Q: The target is Immunity protein 51 from Actinomycetes, or possibly one domain of it: MTIKLHDFDGEHSLTLDVGGLAADAAVVDAEHEPNGYFWEGLVRFAWPDIAERLDFDSEAGMFCAVGSPSDLALLKTAVESVITSPEAVRDIIARAETSGFEFDD

The starting binder is a nanobody, numbered sequentially along its chain: EVQLVESGGGLVQPGGSLRLSCAASGFVFYLQSMYWVRQAPGKGLEWVSEIRGSNGETKYPQSVRGRFTISRDNAKNTLYLQMNSLRPEDTAVYYCAKEDKSKRRSHATIDDLVRGQGTLVTVSS

Backbone model:
Amino acid sequence: MTIKLHDFDGEHSLTLDVGGLAADAAVVDAEHEPNGYFWEGLVRFAWPDIAERLDFDSEAGMFCAVGSPSDLALLKTAVESVITSPEAVRDIIARAETSGFEFDD
Amino acid sequence: EVQLVESGGGLVQPGGSLRLSCAASGFVFYLQSMYWVRQAPGKGLEWVSEIRGSNGETKYPQSVRGRFTISRDNAKNTLYLQMNSLRPEDTAVYYCAKEDKSKRRSHATIDDLVRGQGTLVTVSS
């Protein structure tokens, strides 16, 4: 399973291992690095209200968000819809770049 | 402050076993991918093992596959390396390591890892 929800001693987190995703080719084609930091940026752009309630703790190989179980469940659904769709990722990147948003990848 | 403290090194005969430990503090351990790297005398750093953050997936180069096992105890903030069937070419200083997130590299780079002080393993008859 690519996305995991965790409960470790009452702390809730979501992780996404970024290697081997269907969307990776679209990210590379758009001249970005499909790393954990890219996905932080995409989430901040695409779902800013959820992102504002989360703390990120990503690595190069792993996107990571910490927050409430309900916010993480919403995030999981949103991210699942994008990582399986190169077209969705292309659209989000194009909109982000048109608006002047800077990915920190 | 991130701290990684390796222990468990020593002198062992070829074919022997050794278990290394790494006490970790100063970061959220269970979320971090962790690594063992080593440096043989007069050589550069070499990847030994990786255990990915929350999914627990492990990786080994061919040189140690089947002989070494990385594991972690997230409740104790401790990383382990079980080394079996040791060979003289395994002689090295072994370091516990993690990614330096301040660098925001596209992939983990061995020269940019945060490492402990290391623990010496000598395999000799």
């Amino acid at each position: 399973m690519t996305i995991k929800l965790h409960d470790f001693d009452g702390e809730h987190s979501l992780t996404l291992d970024v290697g081997g995703l269907a969307a990776d080719a679209a990210v590379v084609d758009a001249e970005h690095e499909p790393n954990g930091y890219f996905w932080e940026g995409l989430v901040r752009f695409a779902w800013p209200d959820i992102a504002e309630r989360l703390d990120f703790d990503s690595e190069a190989g792993m996107f990571c968000a910490v927050g409430s179980p309900s916010d993480l469940a919403l995030l999981k659904t949103a991210v699942e819809s994008v990582i399986t769709s190169p077209e969705a990722v292309r659209d989000i990147i194009a909109r982000a770049e048109t608006s002047g948003f800077e990915f920190d990848d | 402050e991130v701290q990684l403290v390796e222990s468990g090194g020593g002198l062992v005969q070829p074919g022997g076993s050794l278990r290394l430990s790494c006490a970790a503090s100063g970061f959220v351990f269970y979320l971090q991918s962790m690594y063992w790297v080593r440096q043989a005398p007069g050589k550069g750093l070499e990847w030994v093992s990786e255990i990915r953050g929350s999914n627990g997936e492990t990786k080994y180069p061919q040189s140690v596959r089947g002989r070494f096992t990385i594991s972690r105890d997230n409740a104790k903030n401790t990383l382990y390396l079980q080394m079996n069937s040791l060979r003289p070419e395994d002689t090295a200083v072994y370091y516990c390591a993690k990614e330096d997130k301040s660098k925001r590299r596209s992939h983990a780079t061995i020269d940019d890892l945060v490492r402990g002080q290391g623990t010496l393993v000598t395999v000799s008859s």

What does the site look like?

A: It is largely acidic. The target presents a strand surface including F8, E11, S13, D17 and C64, a loop running from D55 to G61, and a helix bearing Y37 and E40. The binder's CDR1 and CDR2 meet the strands and loop, while CDR3 reaches the loop and helix. All structures and binding effects here are computed rather than measured. Each mutant is compared with the template, meaning the best design so far.

Q: Does the R104Y+S106T mutant enhance binding to the target?

A: No, it is predicted to reduce binding. In CDR3, the binder's R104 forms a salt bridge with target E40 and lies against Y37 and the target's own D104, while binder S106 rests on target E33. The mutant cannot be placed reliably, so its contacts are unknown, and neither substitution can be blamed alone.

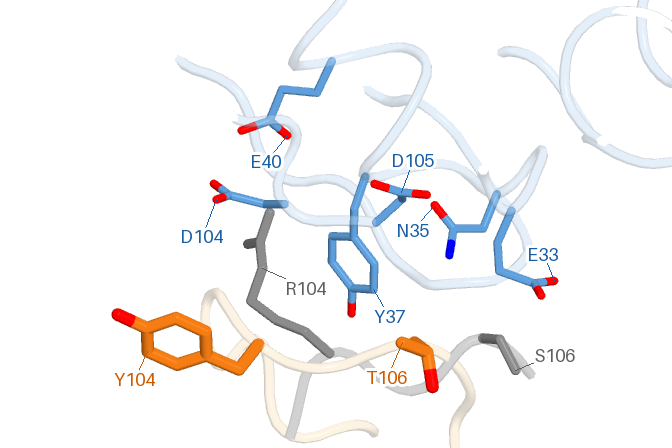
R104Y+S106T near target E33, Y37, E40 and D104, with old side chains gray, new ones orange and target residues blue. Here and below, any dashes link polar atoms that lie close in one sampled model; only those that persist from model to model count as bonds in the text.

Q: Does R104M alone reduce binding?

A: Yes, predicted binding falls. Methionine is long and flexible like arginine, but has no charge to pair with target E40. That suggests length alone is insufficient here, though there is no dependable structure to confirm it.

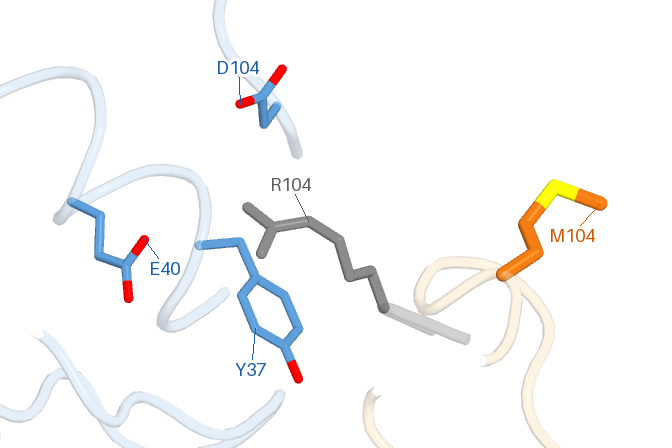
R104M laid onto the template's pose, beside target Y37, E40 and D104.

Q: Is the effect of R104F+S106R on affinity positive, negative, or null?

A: Negative, in the prediction. Phenylalanine could in principle stack on target Y37, and the new arginine preserves the loop's net charge. The binding geometry is uncertain, but a charge at binder position 106 apparently cannot stand in for one at 104.

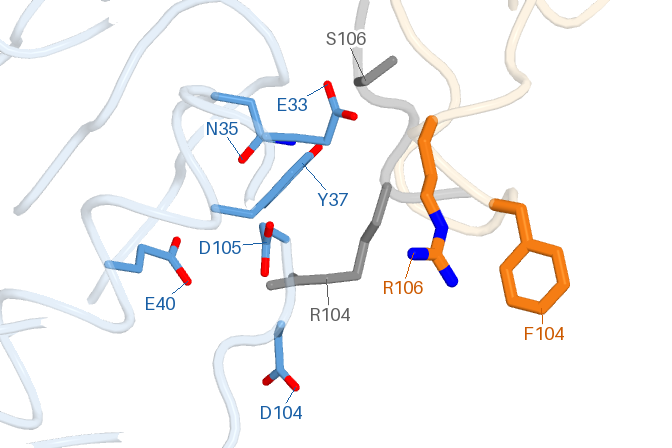
R104F+S106R laid onto the template's pose, near target E33, Y37 and E40.

Q: Is R104V+R105W worth synthesizing if my goal is tighter binding?

A: No, it is expected to bind worse. The binder's R105 only grazes target N35, Y37 and A60, whereas R104 holds the salt bridge to E40. No trustworthy pose emerges. Losing R104 could be explanation enough, but the pair also strips another positive charge from a loop facing an acidic surface.

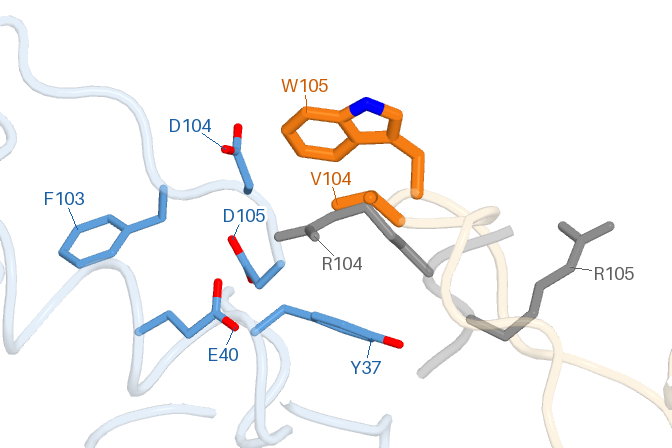
R104V+R105W laid onto the template's pose, near target Y37, E40 and F103.

Q: Does K101W enhance binding?

A: No, modelled binding weakens. K101, also in CDR3, pairs with target D57 and hydrogen-bonds to the backbone of D57 and S58. Where tryptophan would sit is unclear, but a bulky neutral ring is unlikely to reproduce what lysine's charged tip does.

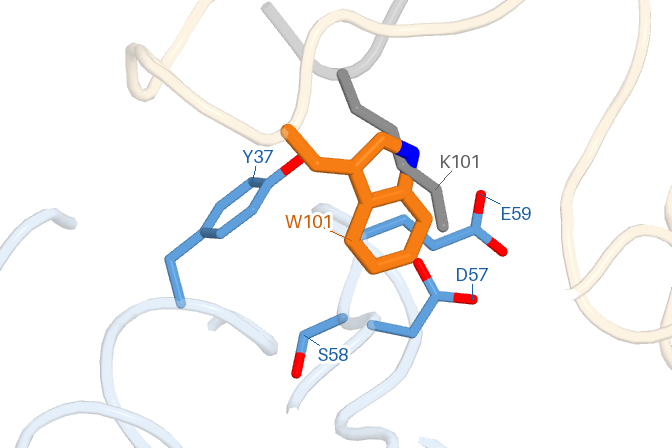
K101W beside target Y37, D57, S58 and E59.

Q: Does S106T+H107W reduce binding?

A: No, predicted binding holds, and the template stays. The binder's H107 hardly reaches target A60, while W107 hydrogen-bonds to E33 and lies against P34, N35 and A60. Binder T106 adds a backbone hydrogen bond to target N35. Elsewhere, binder N55 gains contact with target K4, and K101 loses its packing against target S58. Extra contacts need not add up to a better design.

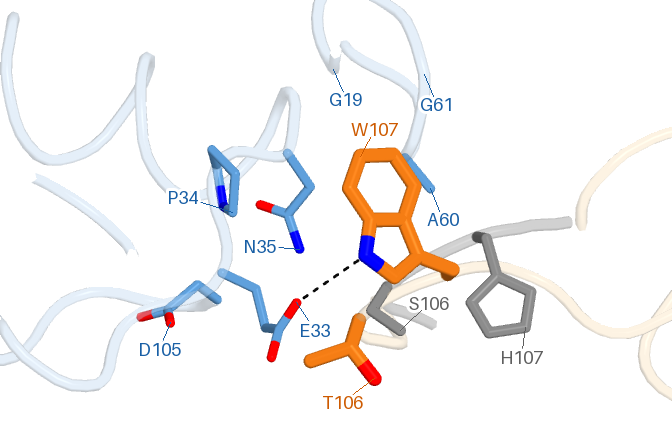
S106T+H107W among target E33, P34, N35 and A60.

Q: Is the effect of S33N+A108V positive, negative, or null?

A: Positive, as computed, so this becomes the template. In CDR1, N33 keeps serine's backbone and side-chain hydrogen bonds to target E59 and adds packing against it. In CDR3, V108 only skims target A60, as alanine did, while S106 trades its contact with target E33 for hydrogen bonds to N35 and D105. Either substitution could be responsible.

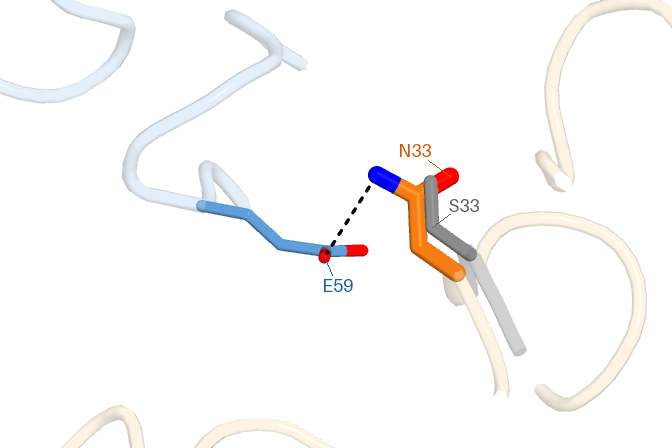
S33N beside target E59.

Q: Is R52Q+R104F worth making for tighter binding?

A: No, it is predicted to bind far worse. R52 in CDR2 forms a salt bridge with target D17 and a hydrogen bond to the G61 backbone, and binder R104 now pairs with both E40 and D104 of the target. The mutant has no reliable pose, plausibly because two separate loops lose their charged anchors.

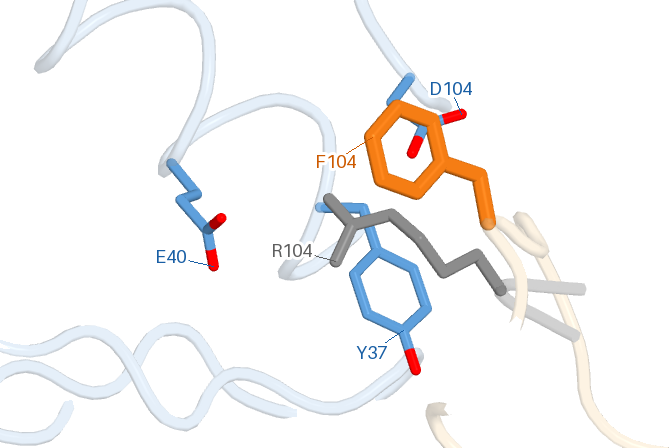
R104F laid onto the template's pose, beside target Y37, E40 and D104.

Q: Does Y30R+L31F enhance binding?

A: No, predicted binding drops sharply. In CDR1, Y30 rests on target F8 and hydrogen-bonds to E11 and S13, while L31 fits against target S13 and C64. The new contacts are unresolved. Arginine may be a poor partner for F8, or phenylalanine may crowd the strands.

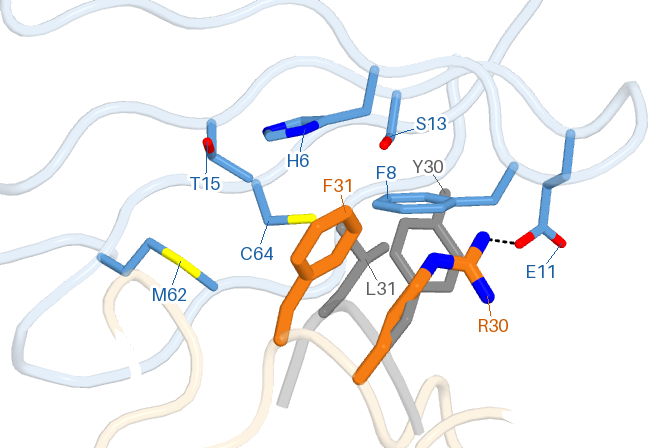
Y30R+L31F near target F8, E11, S13 and C64.

Q: Does V28R+N33S reduce binding?

A: No, it is predicted to increase it. V28 in CDR1 scarcely reaches target E11 and D57, but arginine forms salt bridges with E11, D55 and D57 and lies against V66. Binder position 33 returns to serine, giving up its packing on target E59, and Y30 loses its hydrogen bond to target S13. Reaching the acidic cluster is the likeliest explanation, although V28R is not tested alone. This is the new template, carrying V28R+A108V.

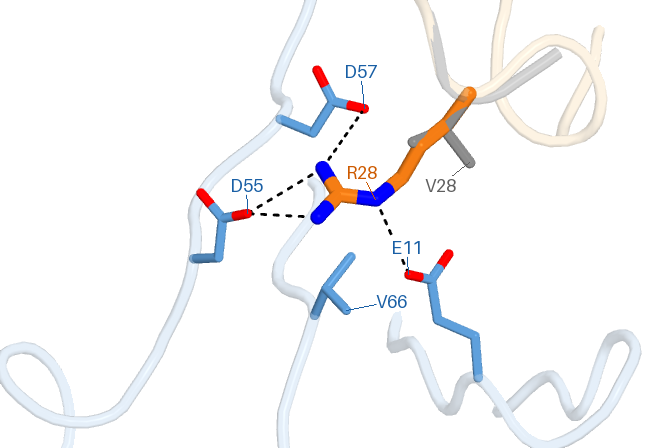
V28R among target E11, D55, D57 and V66.

Q: Is the effect of Y30F+S33H positive, negative, or null?

A: About null in the prediction, so the template is kept. Binder F30 still rests on target F8 without the hydrogen bond to E11, and binder H33 retains only the backbone bond to target E59. Neighboring L31 shifts from target S13 and C64 to H6. Both hydroxyls seem dispensable, at least in this combination.

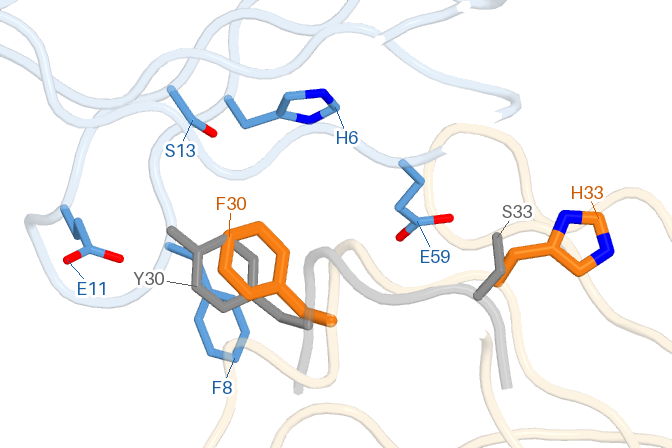
Y30F+S33H near target H6, F8, E11 and E59.

Q: Is Y30T+R52K worth synthesizing?

A: No, weaker binding is expected. Binder T30 still touches target F8 but loses the hydrogen bond to E11. K52 keeps the positive charge yet makes no stable contact, where arginine held target D17 and G61. Lysine may lack the necessary reach, though losing the ring at position 30 could also matter.

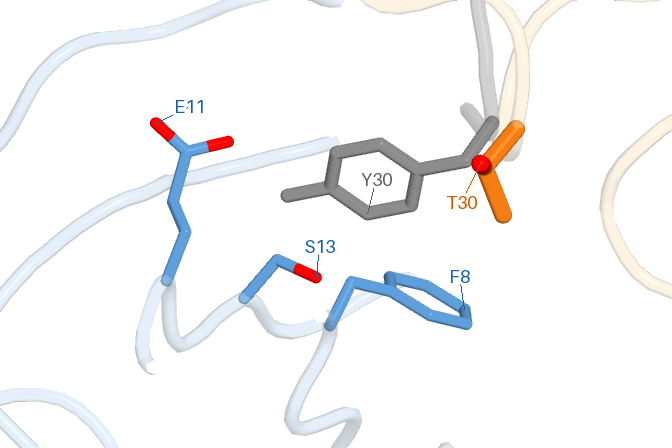
Y30T beside target F8, E11 and S13.

Q: Does S33A enhance binding?

A: Yes, it enhances predicted binding and joins the template. Alanine keeps the backbone hydrogen bond to target E59 and drops the side-chain one, so the contacts do not explain the gain. Possibly serine's bond does not repay the cost of stripping water from its hydroxyl.

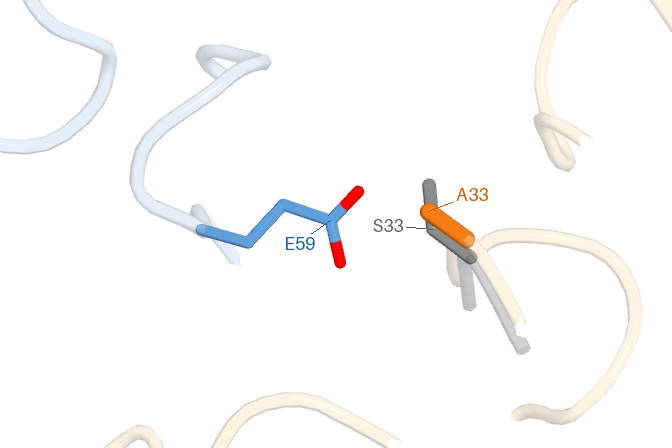
S33A beside target E59.

Q: Does R105S reduce binding?

A: No, modelled binding is about the same, and the substitution is not carried forward. Arginine and serine alike only brush target N35, Y37 and A60, while binder S106 swaps contact with target E33 for a hydrogen bond to the D105 backbone. Positive charge seems to matter little here without a close partner.

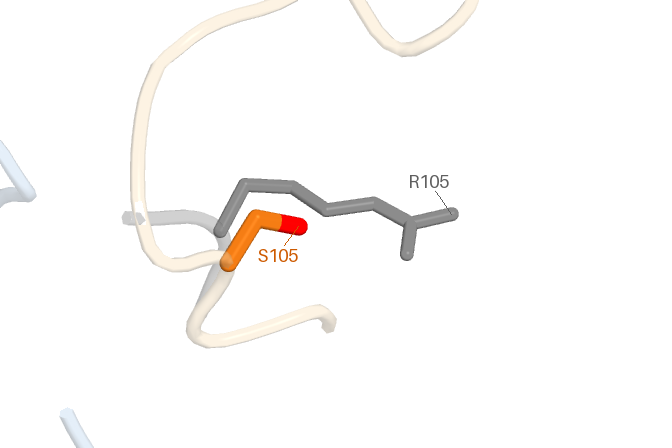
R105S, with no target residue close enough to be drawn.

Q: Is the effect of E99A+H107L positive, negative, or null?

A: Strongly negative, as computed. E99 in CDR3 hydrogen-bonds to target Y37 and the A60 backbone and nestles against E59 and A60, despite sharing E59's charge. Neither A99 nor L107 keeps a stable hold on the target. Since binder H107 is peripheral, the loss probably comes from E99, whose contacts seem to outweigh any repulsion, but the pair does not prove it.

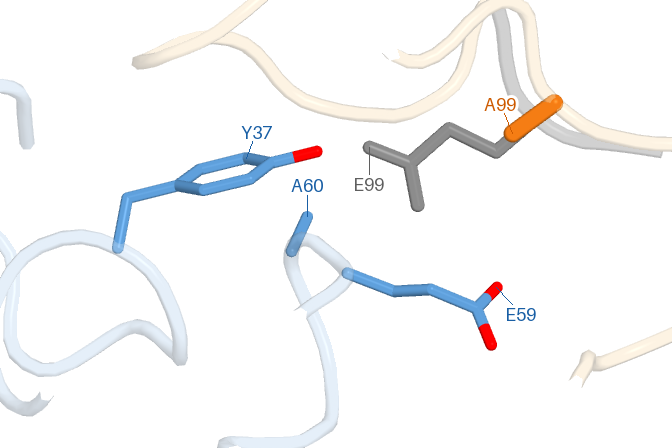
E99A beside target Y37, E59 and A60.

Q: Is Y30W+R104N worth making?

A: No, it is predicted to bind worse. Binder W30 spreads across target H6, F8, E11 and S13 and keeps a hydrogen bond to E11. The short, neutral N104, however, loses arginine's contacts with target Y37, E40 and D104. Whatever the larger ring offers, it apparently cannot cover that loss.

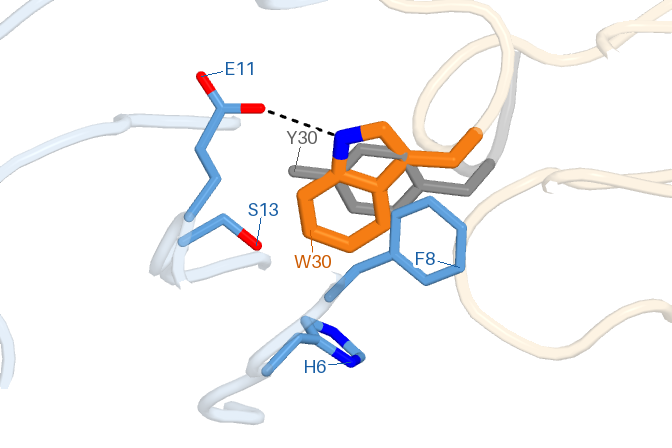
Y30W against target H6, F8, E11 and S13.

Q: Does K101Y enhance binding?

A: No, it greatly reduces predicted binding. Tyrosine gives up lysine's salt bridge to target D57 and its hydrogen bonds to that loop's backbone. It instead lies against target Y37 and S58 and hydrogen-bonds to E40, while binder R104 loses its salt bridge to E40. One substitution thus seems to disturb two anchors.

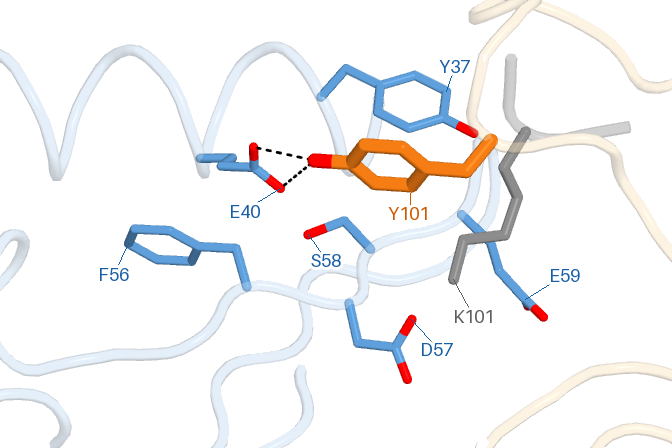
K101Y among target Y37, E40, D57 and S58.

Q: Does R28K+R52K reduce binding?

A: Yes, computed binding falls, although the charge is unchanged. Binder K28 keeps target E11 but loses D55, D57 and V66, and binder K52 only just reaches target D17. Arginine's longer side chain and broad guanidinium group can span several partners, which probably matters at one or both positions.

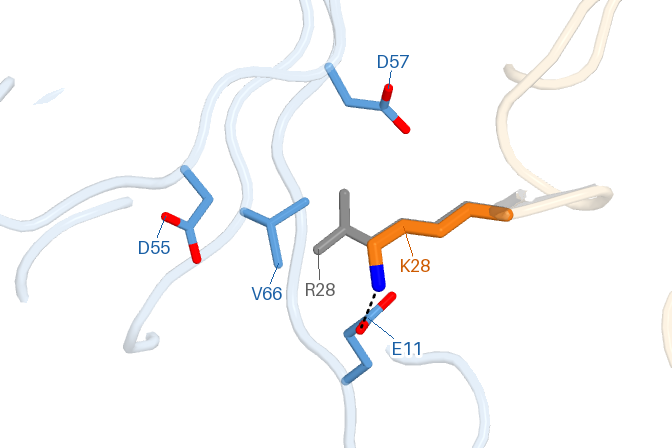
R28K near target E11, D55, D57 and V66.

Q: Which design is best overall?

A: The one carrying V28R+S33A+A108V, which has a confidently modelled interface and is predicted to bind far better than the start: EVQLVESGGGLVQPGGSLRLSCAASGFRFYLQAMYWVRQAPGKGLEWVSEIRGSNGETKYPQSVRGRFTISRDNAKNTLYLQMNSLRPEDTAVYYCAKEDKSKRRSHVTIDDLVRGQGTLVTVSS

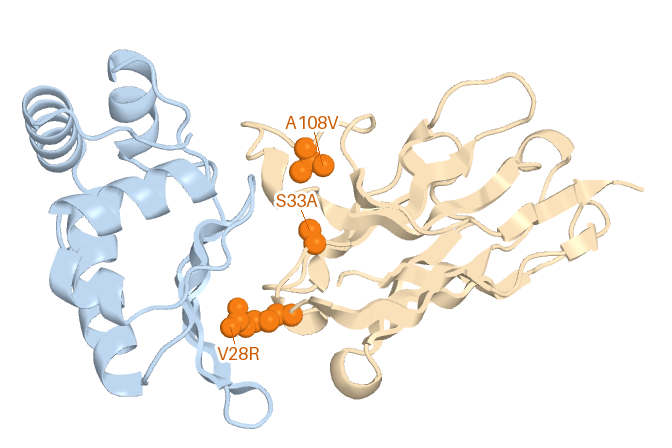
The whole final complex, with the target pale blue, the binder pale orange and side chains that differ from the start as orange spheres.

Q: What does this target want from a binder?

A: The predictions favor positive charges placed against particular acids: binder R28 at target E11, D55 and D57, R52 at target D17, K101 at target D57, and R104 at target E40 and D104. They also favor keeping the binder's E99 for its hydrogen bonds to target Y37 and A60.

In CDR1, they lean toward an aromatic ring at position 30 over target F8, leucine at 31, and alanine over serine at 33, where the backbone bond to target E59 suffices. Binder positions 105 to 107 tolerate some change, and V108 is retained without its own contribution being established.

They argue against aromatic residues at 101, neutral ones at 104, and exchanging both R28 and R52 for lysine. On this acidic surface, where a charge sits and how far it reaches appear to count for more than net charge.